The starting design is a 71-residue minibinder that lays two helices, and the loop between them, against holo-[acyl-carrier-protein] synthase from Silvanigrellaceae.

Target sequence: MAKKIRIGIDLVNIPRFEKSLTVGNFINKIFHSEEIAYCESKRKNGNASFAARFAAKEAFSKALGTGLYSQGVGPKDIWIINAVNGRPVLHLSDKMKEILKEQNIKDYDVSLSHHEDYAIANVVLYS

Starting design: NEIIENAQKLLGVLPVVKAEPSPIFIKVTKELAKEMIDELEELFEEEPEEETEESREMLEELKQMYEYLSQ

In silico complex, binder last:
């Protein structure tokens, strides 16, 4: 059987996304504590960093398919922490890993970028 | 009042969700709306002076938002 690749991409308008960041508990419902610590440590690009990670969670959901968040997981079960060299690394909760295993997904990766008003993320799942 | 302020901010996000609906936006906004409805109803029971015509209208708008996002 040929290897299968699933791709998800998401584009986020940063100024529009920023409106949601003002709502109490919005950040805490979406972002893992380590993501919050990283993004809030940024002097100038914190909101862009939040937006890129939001885009990554959306891209992951698109790559995996419909009904993801109806399976007892949420956006906090997918989080991005930068490695020492600055490369974003995608991390998953145990529950999310079980979902990937059930779909025969063996590996995954993420790429983030932002420029002016937009953040973009691409997620690849390998089966 | 912090509850009321936060609810007002959430109502302001509905146009953003409508313009670019996404699974995360819908899920989180719906959950926040439900929590704020519960918080406002509890606030009105515990501090009746906080239930004004304005804050009652806000509660009704949140219920409409929750119903919309639950479709």
């Amino acid at each position: 059987m040929a290897k299968k690749i699933r791709i998800g991409i998401d584009l986020v308008n940063i100024p529009r996304f920023e409106k949601s960041l003002t709502v109490g508990n919005f950040i805490n419902k979406i972002f893992h504590s380590e993501e919050i610590a990283y993004c809030e440590s940024k002097r100038k690009n914190g909101n862009a960093s939040f937006a890129a990670r939001f885009a990554a969670k959306e891209a992951f959901s698109k790559a995996l398919g419909t009904g993801l968040y109806s399976q007892g997981v949420g956006p906090k079960d997918i989080w991005i922490i930068n490695a020492v060299n600055g490369r974003p690394v995608l991390h998953l909760s145990d529950k999310m890993k079980e979902i990937l295993k059930e779909q025969n997904i063996k590996d995954y990766d993420v790429s983030l970028s932002h420029h002016e008003d937009y953040a973009i993320a691409n997620v690849v799942l390998y089966s | 009042n912090e509850i009321i302020e936060n609810a007002q901010k959430l109502l302001g996000v509905l146009p953003v969700v409508k313009a670019e609906p996404s699974p995360i936006f819908i899920k989180v906004t719906k959950e926040l709306a439900k929590e704020m409805i519960d918080e406002l109803e509890e606030l009105f029971e515990e501090e009746p002076e906080e239930e004004t015509e304005e804050s009652r209208e806000m509660l009704e708008e949140l219920k409409q938002m929750y119903e919309y996002l639950s479709q």

The binder's first helix runs along the target from Arg16 to Gly24. Its second helix sets Ile24, Phe25 and Val28 against a largely hydrophobic patch around target Phe26, Ile30 and Phe54, while its Glu31 and Glu35 form salt bridges with target Lys29. All structures and outcomes here are computed predictions, with nothing measured in an experiment. Each variant is compared with its parent, the best design so far, and mutations are always in the binder.

Problem: In the second helix, Pro23 touches target Tyr69, and Ile24 nestles among target Ile30, Phe54, Lys57, Glu58, Tyr69 and Pro75. What follows from mutating Pro23 to Ala and Ile24 to Pro?

Solution: The modelled interface deteriorates sharply, and the binder cannot be placed reliably. Proline probably cannot fill isoleucine's space, though either mutation could contribute.

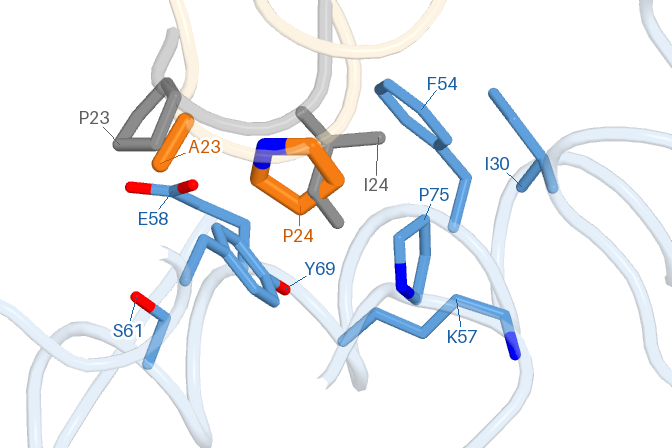
Pro23 to Ala and Ile24 to Pro near target Phe54 and Tyr69, with old side chains gray, new ones orange and target residues blue. Dashes in these pictures mark polar contacts in a single prediction; some don't hold up in repeat predictions, and the text doesn't count them.

Problem: Val13, in the first helix, rests on target Ser20, while Phe25 meets target Phe17, Phe26 and Phe54. How do Val13 to Ala and Phe25 to Ile fare?

Solution: The predicted effect is negative, and the binder's position becomes uncertain. Shrinking both side chains may cost hydrophobic packing.

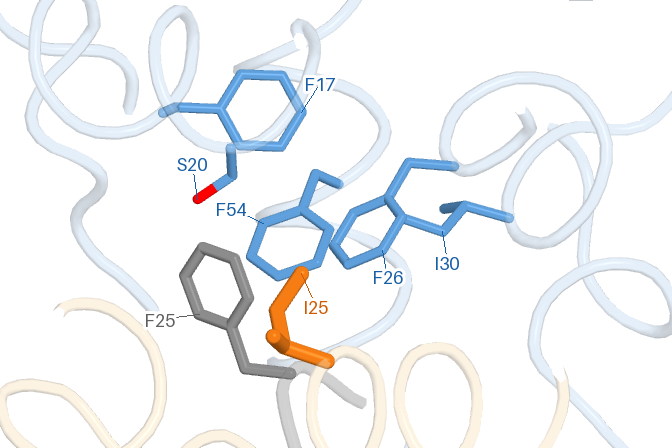
Phe25 to Ile beside target Phe17, Phe26 and Phe54.

Problem: Asn6, in the first helix, hydrogen-bonds to the backbone of target Gly24. What if Asn6 to Tyr is paired with Ile24 to Asn, in the pocket by target Phe54?

Solution: The predicted effect is strongly negative, with no dependable pose. A lost hydrogen bond, a polar group in the pocket, or both could be responsible.

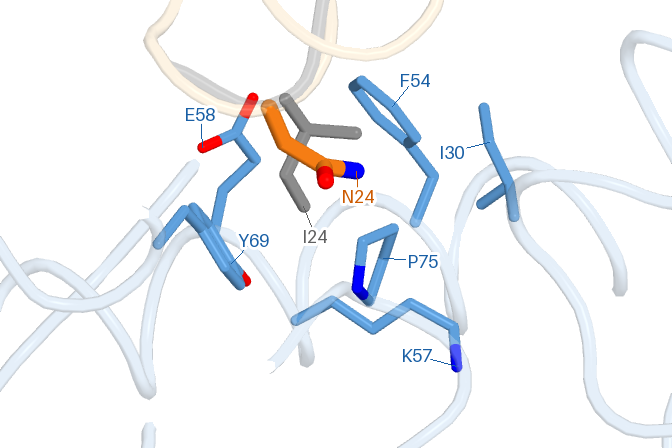
Ile24 to Asn, overlaid on the parent's pose, near target Phe54, Lys57 and Glu58.

Problem: Glu20, in the loop, lies against target Arg16 and forms a salt bridge with it. Does Glu20 to Asp matter?

Solution: The predicted effect is about neutral, and the parent stays. The shorter Asp20 has no lasting contact, but Ala19 now touches target Arg16 and Ser22 leans on target Glu58, perhaps compensating.

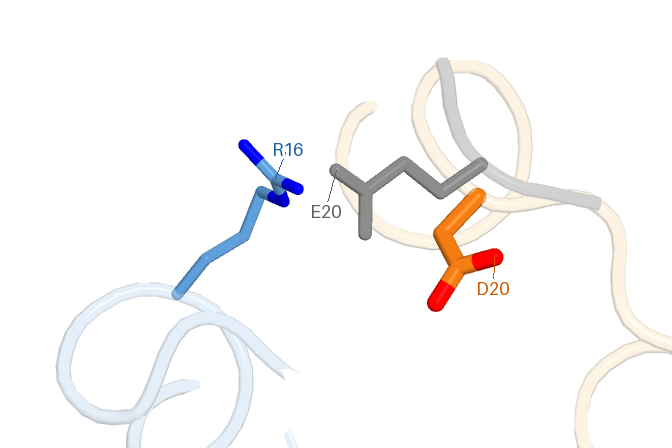
Glu20 to Asp beside target Arg16.

Problem: Asn6 bonds to target Gly24, and Ile24 fills the pocket by target Phe54. What comes of Asn6 to Leu with Ile24 to Ala?

Solution: The modelled interface deteriorates greatly, leaving no trustworthy placement. Leucine's side chain cannot hydrogen-bond and alanine fills little space, so both sites may suffer.

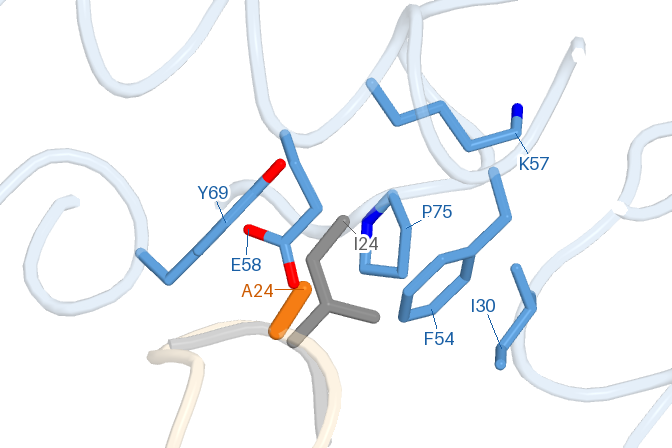
Ile24 to Ala, overlaid on the parent's pose, near target Ile30, Phe54 and Tyr69.

Problem: Along the first helix, Lys9 touches target Thr22 and Val13 touches target Ser20. What do Lys9 to Arg and Val13 to Lys do?

Solution: Their predicted effect is strongly negative, and the pose is unresolved. A long, charged lysine in valine's place is the likelier cause, although it is not tested alone.

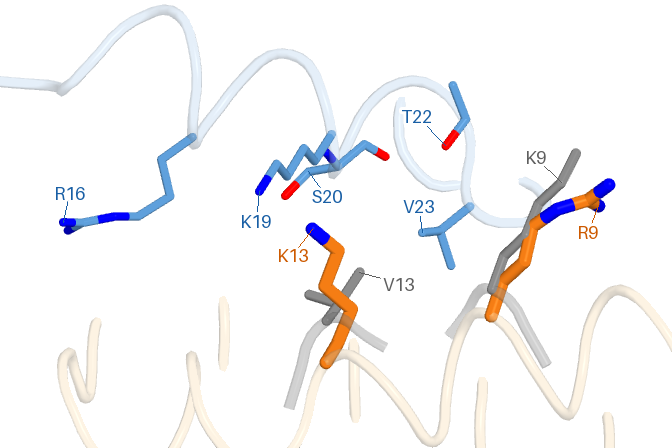
Lys9 to Arg and Val13 to Lys near target Lys19, Ser20 and Thr22.

Problem: Leu32, in the second helix, lies against target Asn25, Phe26 and Lys29. How does Leu32 to Gln fare together with Val13 to Tyr, opposite target Ser20?

Solution: The modelled interface deteriorates severely, and no clear pose emerges. Tyrosine may be too bulky, and glutamine may cover target Phe26 poorly.

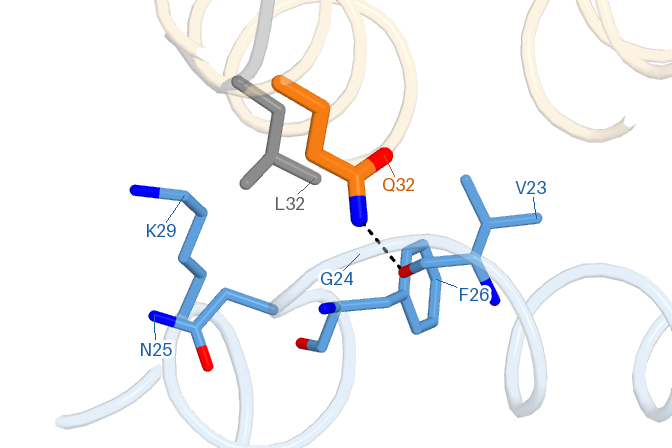
Leu32 to Gln beside target Asn25, Phe26 and Lys29.

Problem: What about Lys9 to Tyr and Val13 to Met, at the positions touching target Thr22 and Ser20?

Solution: The predicted effect is negative, with placement too uncertain to read contacts. Compact valine may suit position 13, but each of its replacements has come with a second mutation.

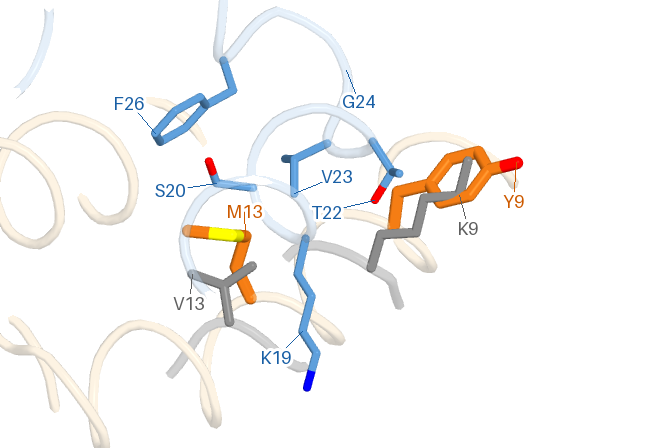
Lys9 to Tyr and Val13 to Met near target Ser20, Thr22 and Val23.

Problem: Lys27, in the second helix, rests on target Tyr69, which also borders the pocket holding Ile24. What happens with Ile24 to Asn and Lys27 to Ile?

Solution: The modelled interface deteriorates. Ile27 still touches target Tyr69, and Asn24 hydrogen-bonds to target Glu58 and Ser61 but gives up most of isoleucine's packing. The polar bonds apparently do not repay that loss.

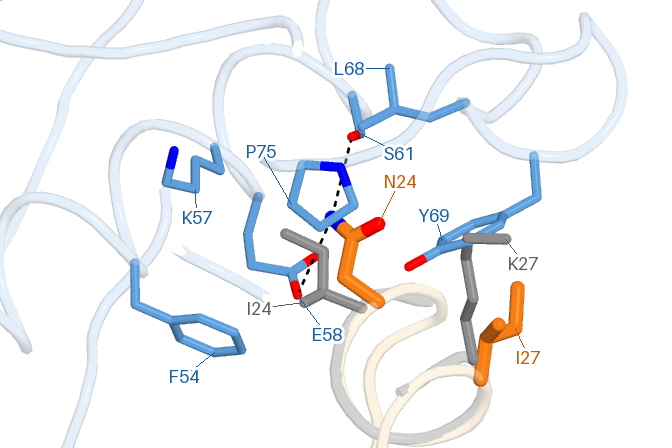
Ile24 to Asn and Lys27 to Ile near target Glu58, Ser61 and Tyr69.

Problem: Asn6 reaches the backbone of target Gly24 with its amide. What does lengthening it, Asn6 to Gln, do?

Solution: The modelled interface fares about the same, so the parent is kept. Gln6 preserves the hydrogen bond, which may be what counts, although Lys9 loses touch with target Thr22.

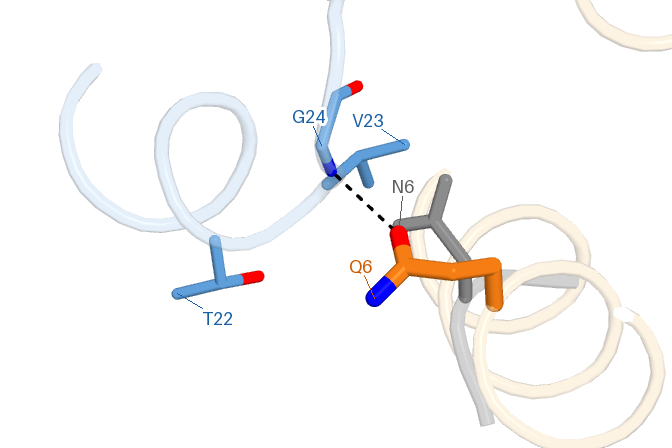
Asn6 to Gln beside target Thr22, Val23 and Gly24.

Problem: And what of Asn6 to Thr, which offers target Gly24 a hydroxyl in place of the amide?

Solution: The predicted effect is strongly negative, and the binder has no reliable pose. Short, branched threonine may fail to reach that backbone, and it is also a modest helix former.

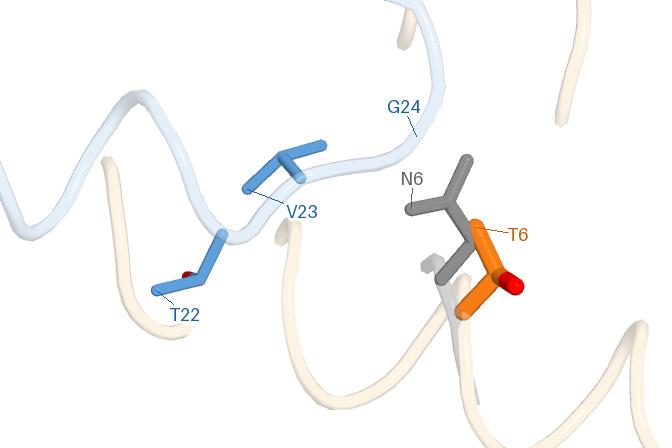
Asn6 to Thr beside target Thr22, Val23 and Gly24.

Problem: Glu20 pairs with target Arg16, and Lys27 lies on target Tyr69. What results from Glu20 to Met with Lys27 to Gln?

Solution: The modelled interface improves, and this variant becomes the parent. Met20 gives up the salt bridge but spreads over target Val12, Asn13, Arg16 and Phe17. Gln27 stays on target Tyr69, and Ser22 settles against target Glu58. Methionine's flexible, nonpolar reach plausibly helps, though neither mutation is isolated.

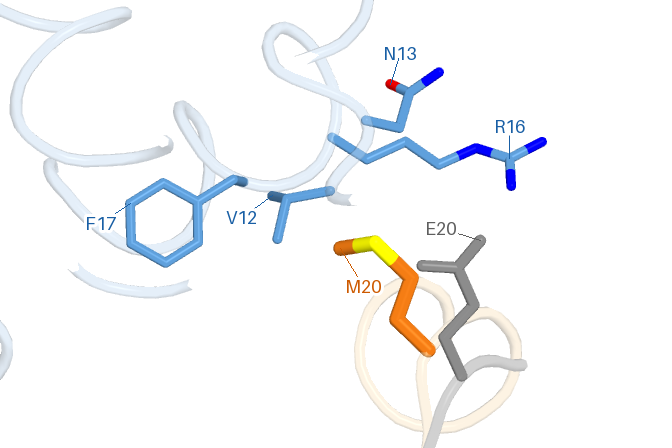
Glu20 to Met among target Val12, Asn13, Arg16 and Phe17.

Problem: Val28 sits against target Phe26, Lys29 and Ile30. How does the new parent respond to Val28 to Gly?

Solution: Its modelled interface deteriorates sharply, with no credible placement. Glycine probably leaves a gap in the hydrophobic contact and loosens the helix.

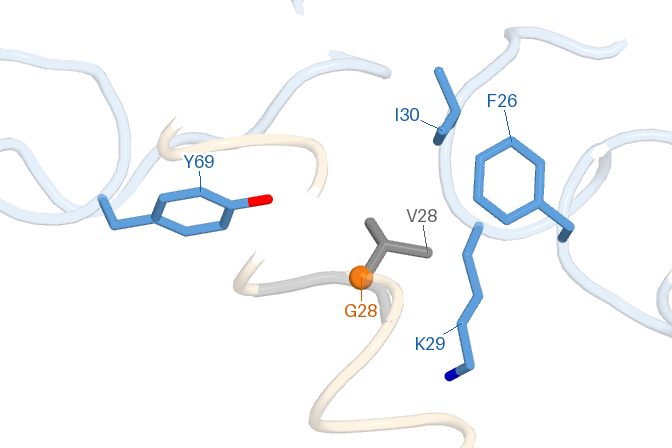
Val28 to Gly, overlaid on the parent's pose, near target Phe26, Lys29 and Ile30.

Problem: Leu10, in the first helix, touches target Val23, and in this parent Phe25 meets target Ser20, Phe26 and Phe54. What do Leu10 to Trp and Phe25 to Gly bring?

Solution: A large negative effect is predicted, and the pose is undetermined. Tryptophan may crowd one site while glycine empties the other.

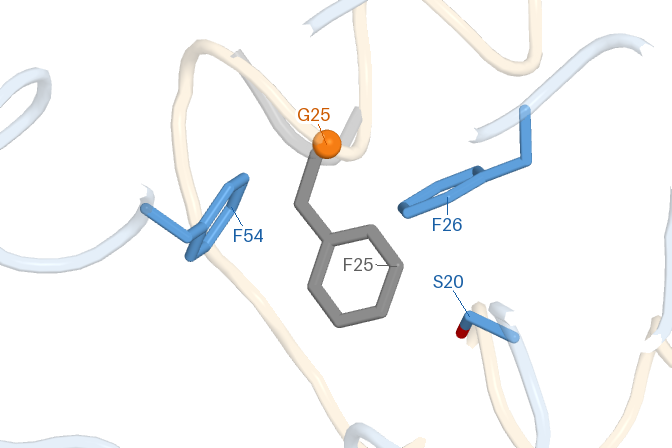
Phe25 to Gly beside target Ser20, Phe26 and Phe54.

Problem: Lys9 contacts target Thr22, and Phe25 contacts target Ser20, Phe26 and Phe54. How do Lys9 to Arg and Phe25 to Leu fare?

Solution: The predicted effect is positive, and both mutations are carried forward. Arg9 stays on target Thr22, while Leu25 touches just target Phe26, so the contacts do not explain the gain. Leucine may suit the helix better than isoleucine or glycine, but its share is unknown.

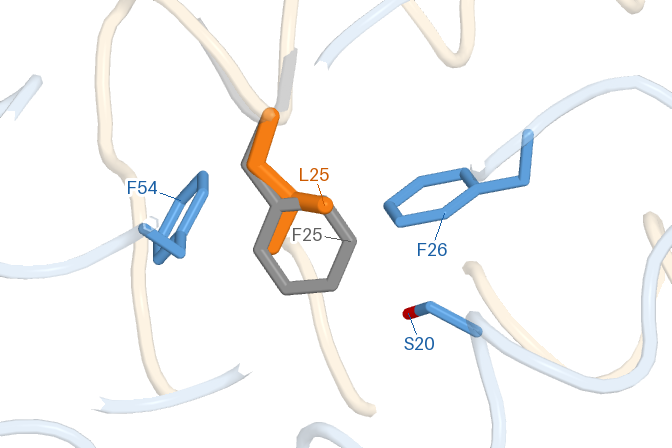
Phe25 to Leu beside target Ser20, Phe26 and Phe54.

Problem: Val28 and Leu32 both lie against target Phe26 and the positively charged Lys29. What is the effect of Val28 to Glu with Leu32 to Glu?

Solution: The modelled interface deteriorates greatly. Glu28 touches target Phe26 and hydrogen-bonds to target Tyr69, and Glu32 forms a salt bridge with target Lys29. Yet packing on target Asn25 and Ile30 disappears, as do the first helix's contacts with target Thr22 and Gly24. Charged groups seem poor substitutes for nonpolar cover here.

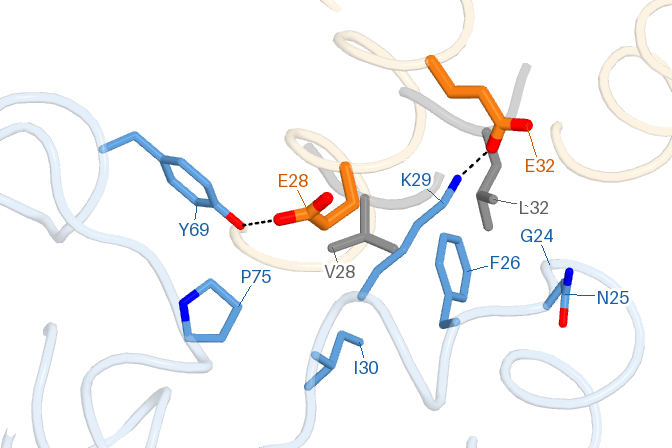
Val28 to Glu and Leu32 to Glu near target Phe26, Lys29, Ile30 and Tyr69.

Problem: Ser22, in the loop, touches target Glu58 and hydrogen-bonds to it. What does Ser22 to Gly do?

Solution: The modelled interface improves, making this variant the parent. Gly22 only grazes target Glu58, but the backbone of Leu25 now hydrogen-bonds to that residue. Removing serine's side chain may let the carboxylate approach the free backbone amides at the start of the second helix.

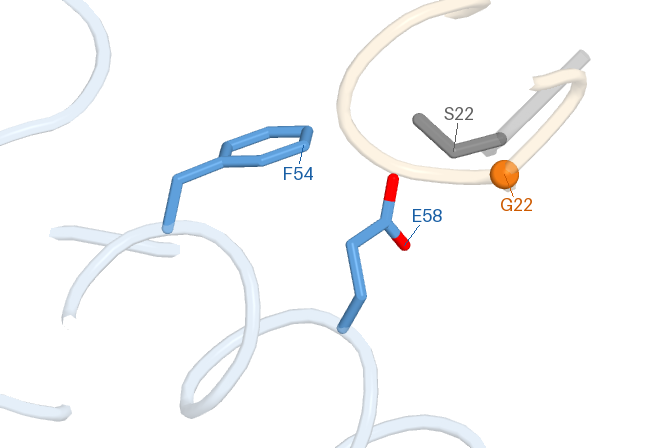
Ser22 to Gly near target Phe54 and Glu58.

The best design overall carries Lys9 to Arg, Glu20 to Met, Ser22 to Gly, Phe25 to Leu and Lys27 to Gln. Its modelled interface is greatly improved over the start and is predicted with confidence.

Final design: NEIIENAQRLLGVLPVVKAMPGPILIQVTKELAKEMIDELEELFEEEPEEETEESREMLEELKQMYEYLSQ

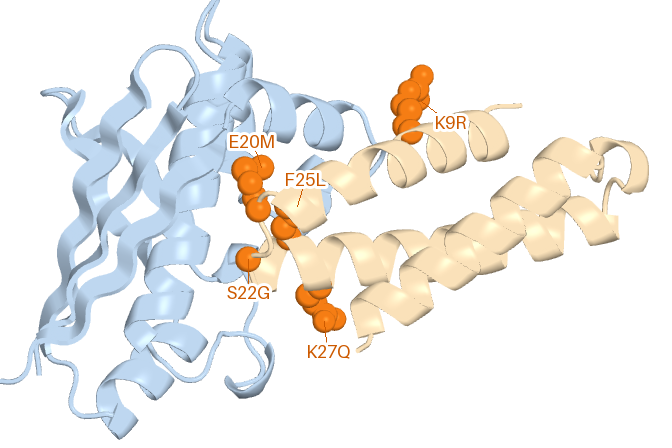
The final complex, with the target pale blue, the binder pale orange and side chains that differ from the start as orange spheres.

Against this target, the predictions favor a nonpolar face on the binder's second helix: Ile24 and Leu25 by target Phe54, and Val28 and Leu32 over target Phe26. Beside that face, Glu31 and Glu35 pair with target Lys29, and Gln27 rests on target Tyr69. In the loop, they favor a design with Met20 reaching target Val12 and Phe17, and Gly22, with target Glu58 bonding to the backbone of binder Ile24 and Leu25. The favored first helix has an amide at position 6 for target Gly24, with Arg9, Leu10, Val13 and Val16 lying along the target surface.

The predictions disfavor threonine at position 6 and glycine at 28. With less certainty, since these mutations came in pairs, they also argue against replacing Ile24 or Val13, stripping the side chain from position 25, or putting polar or charged residues at 28 and 32, even where new hydrogen bonds or salt bridges form.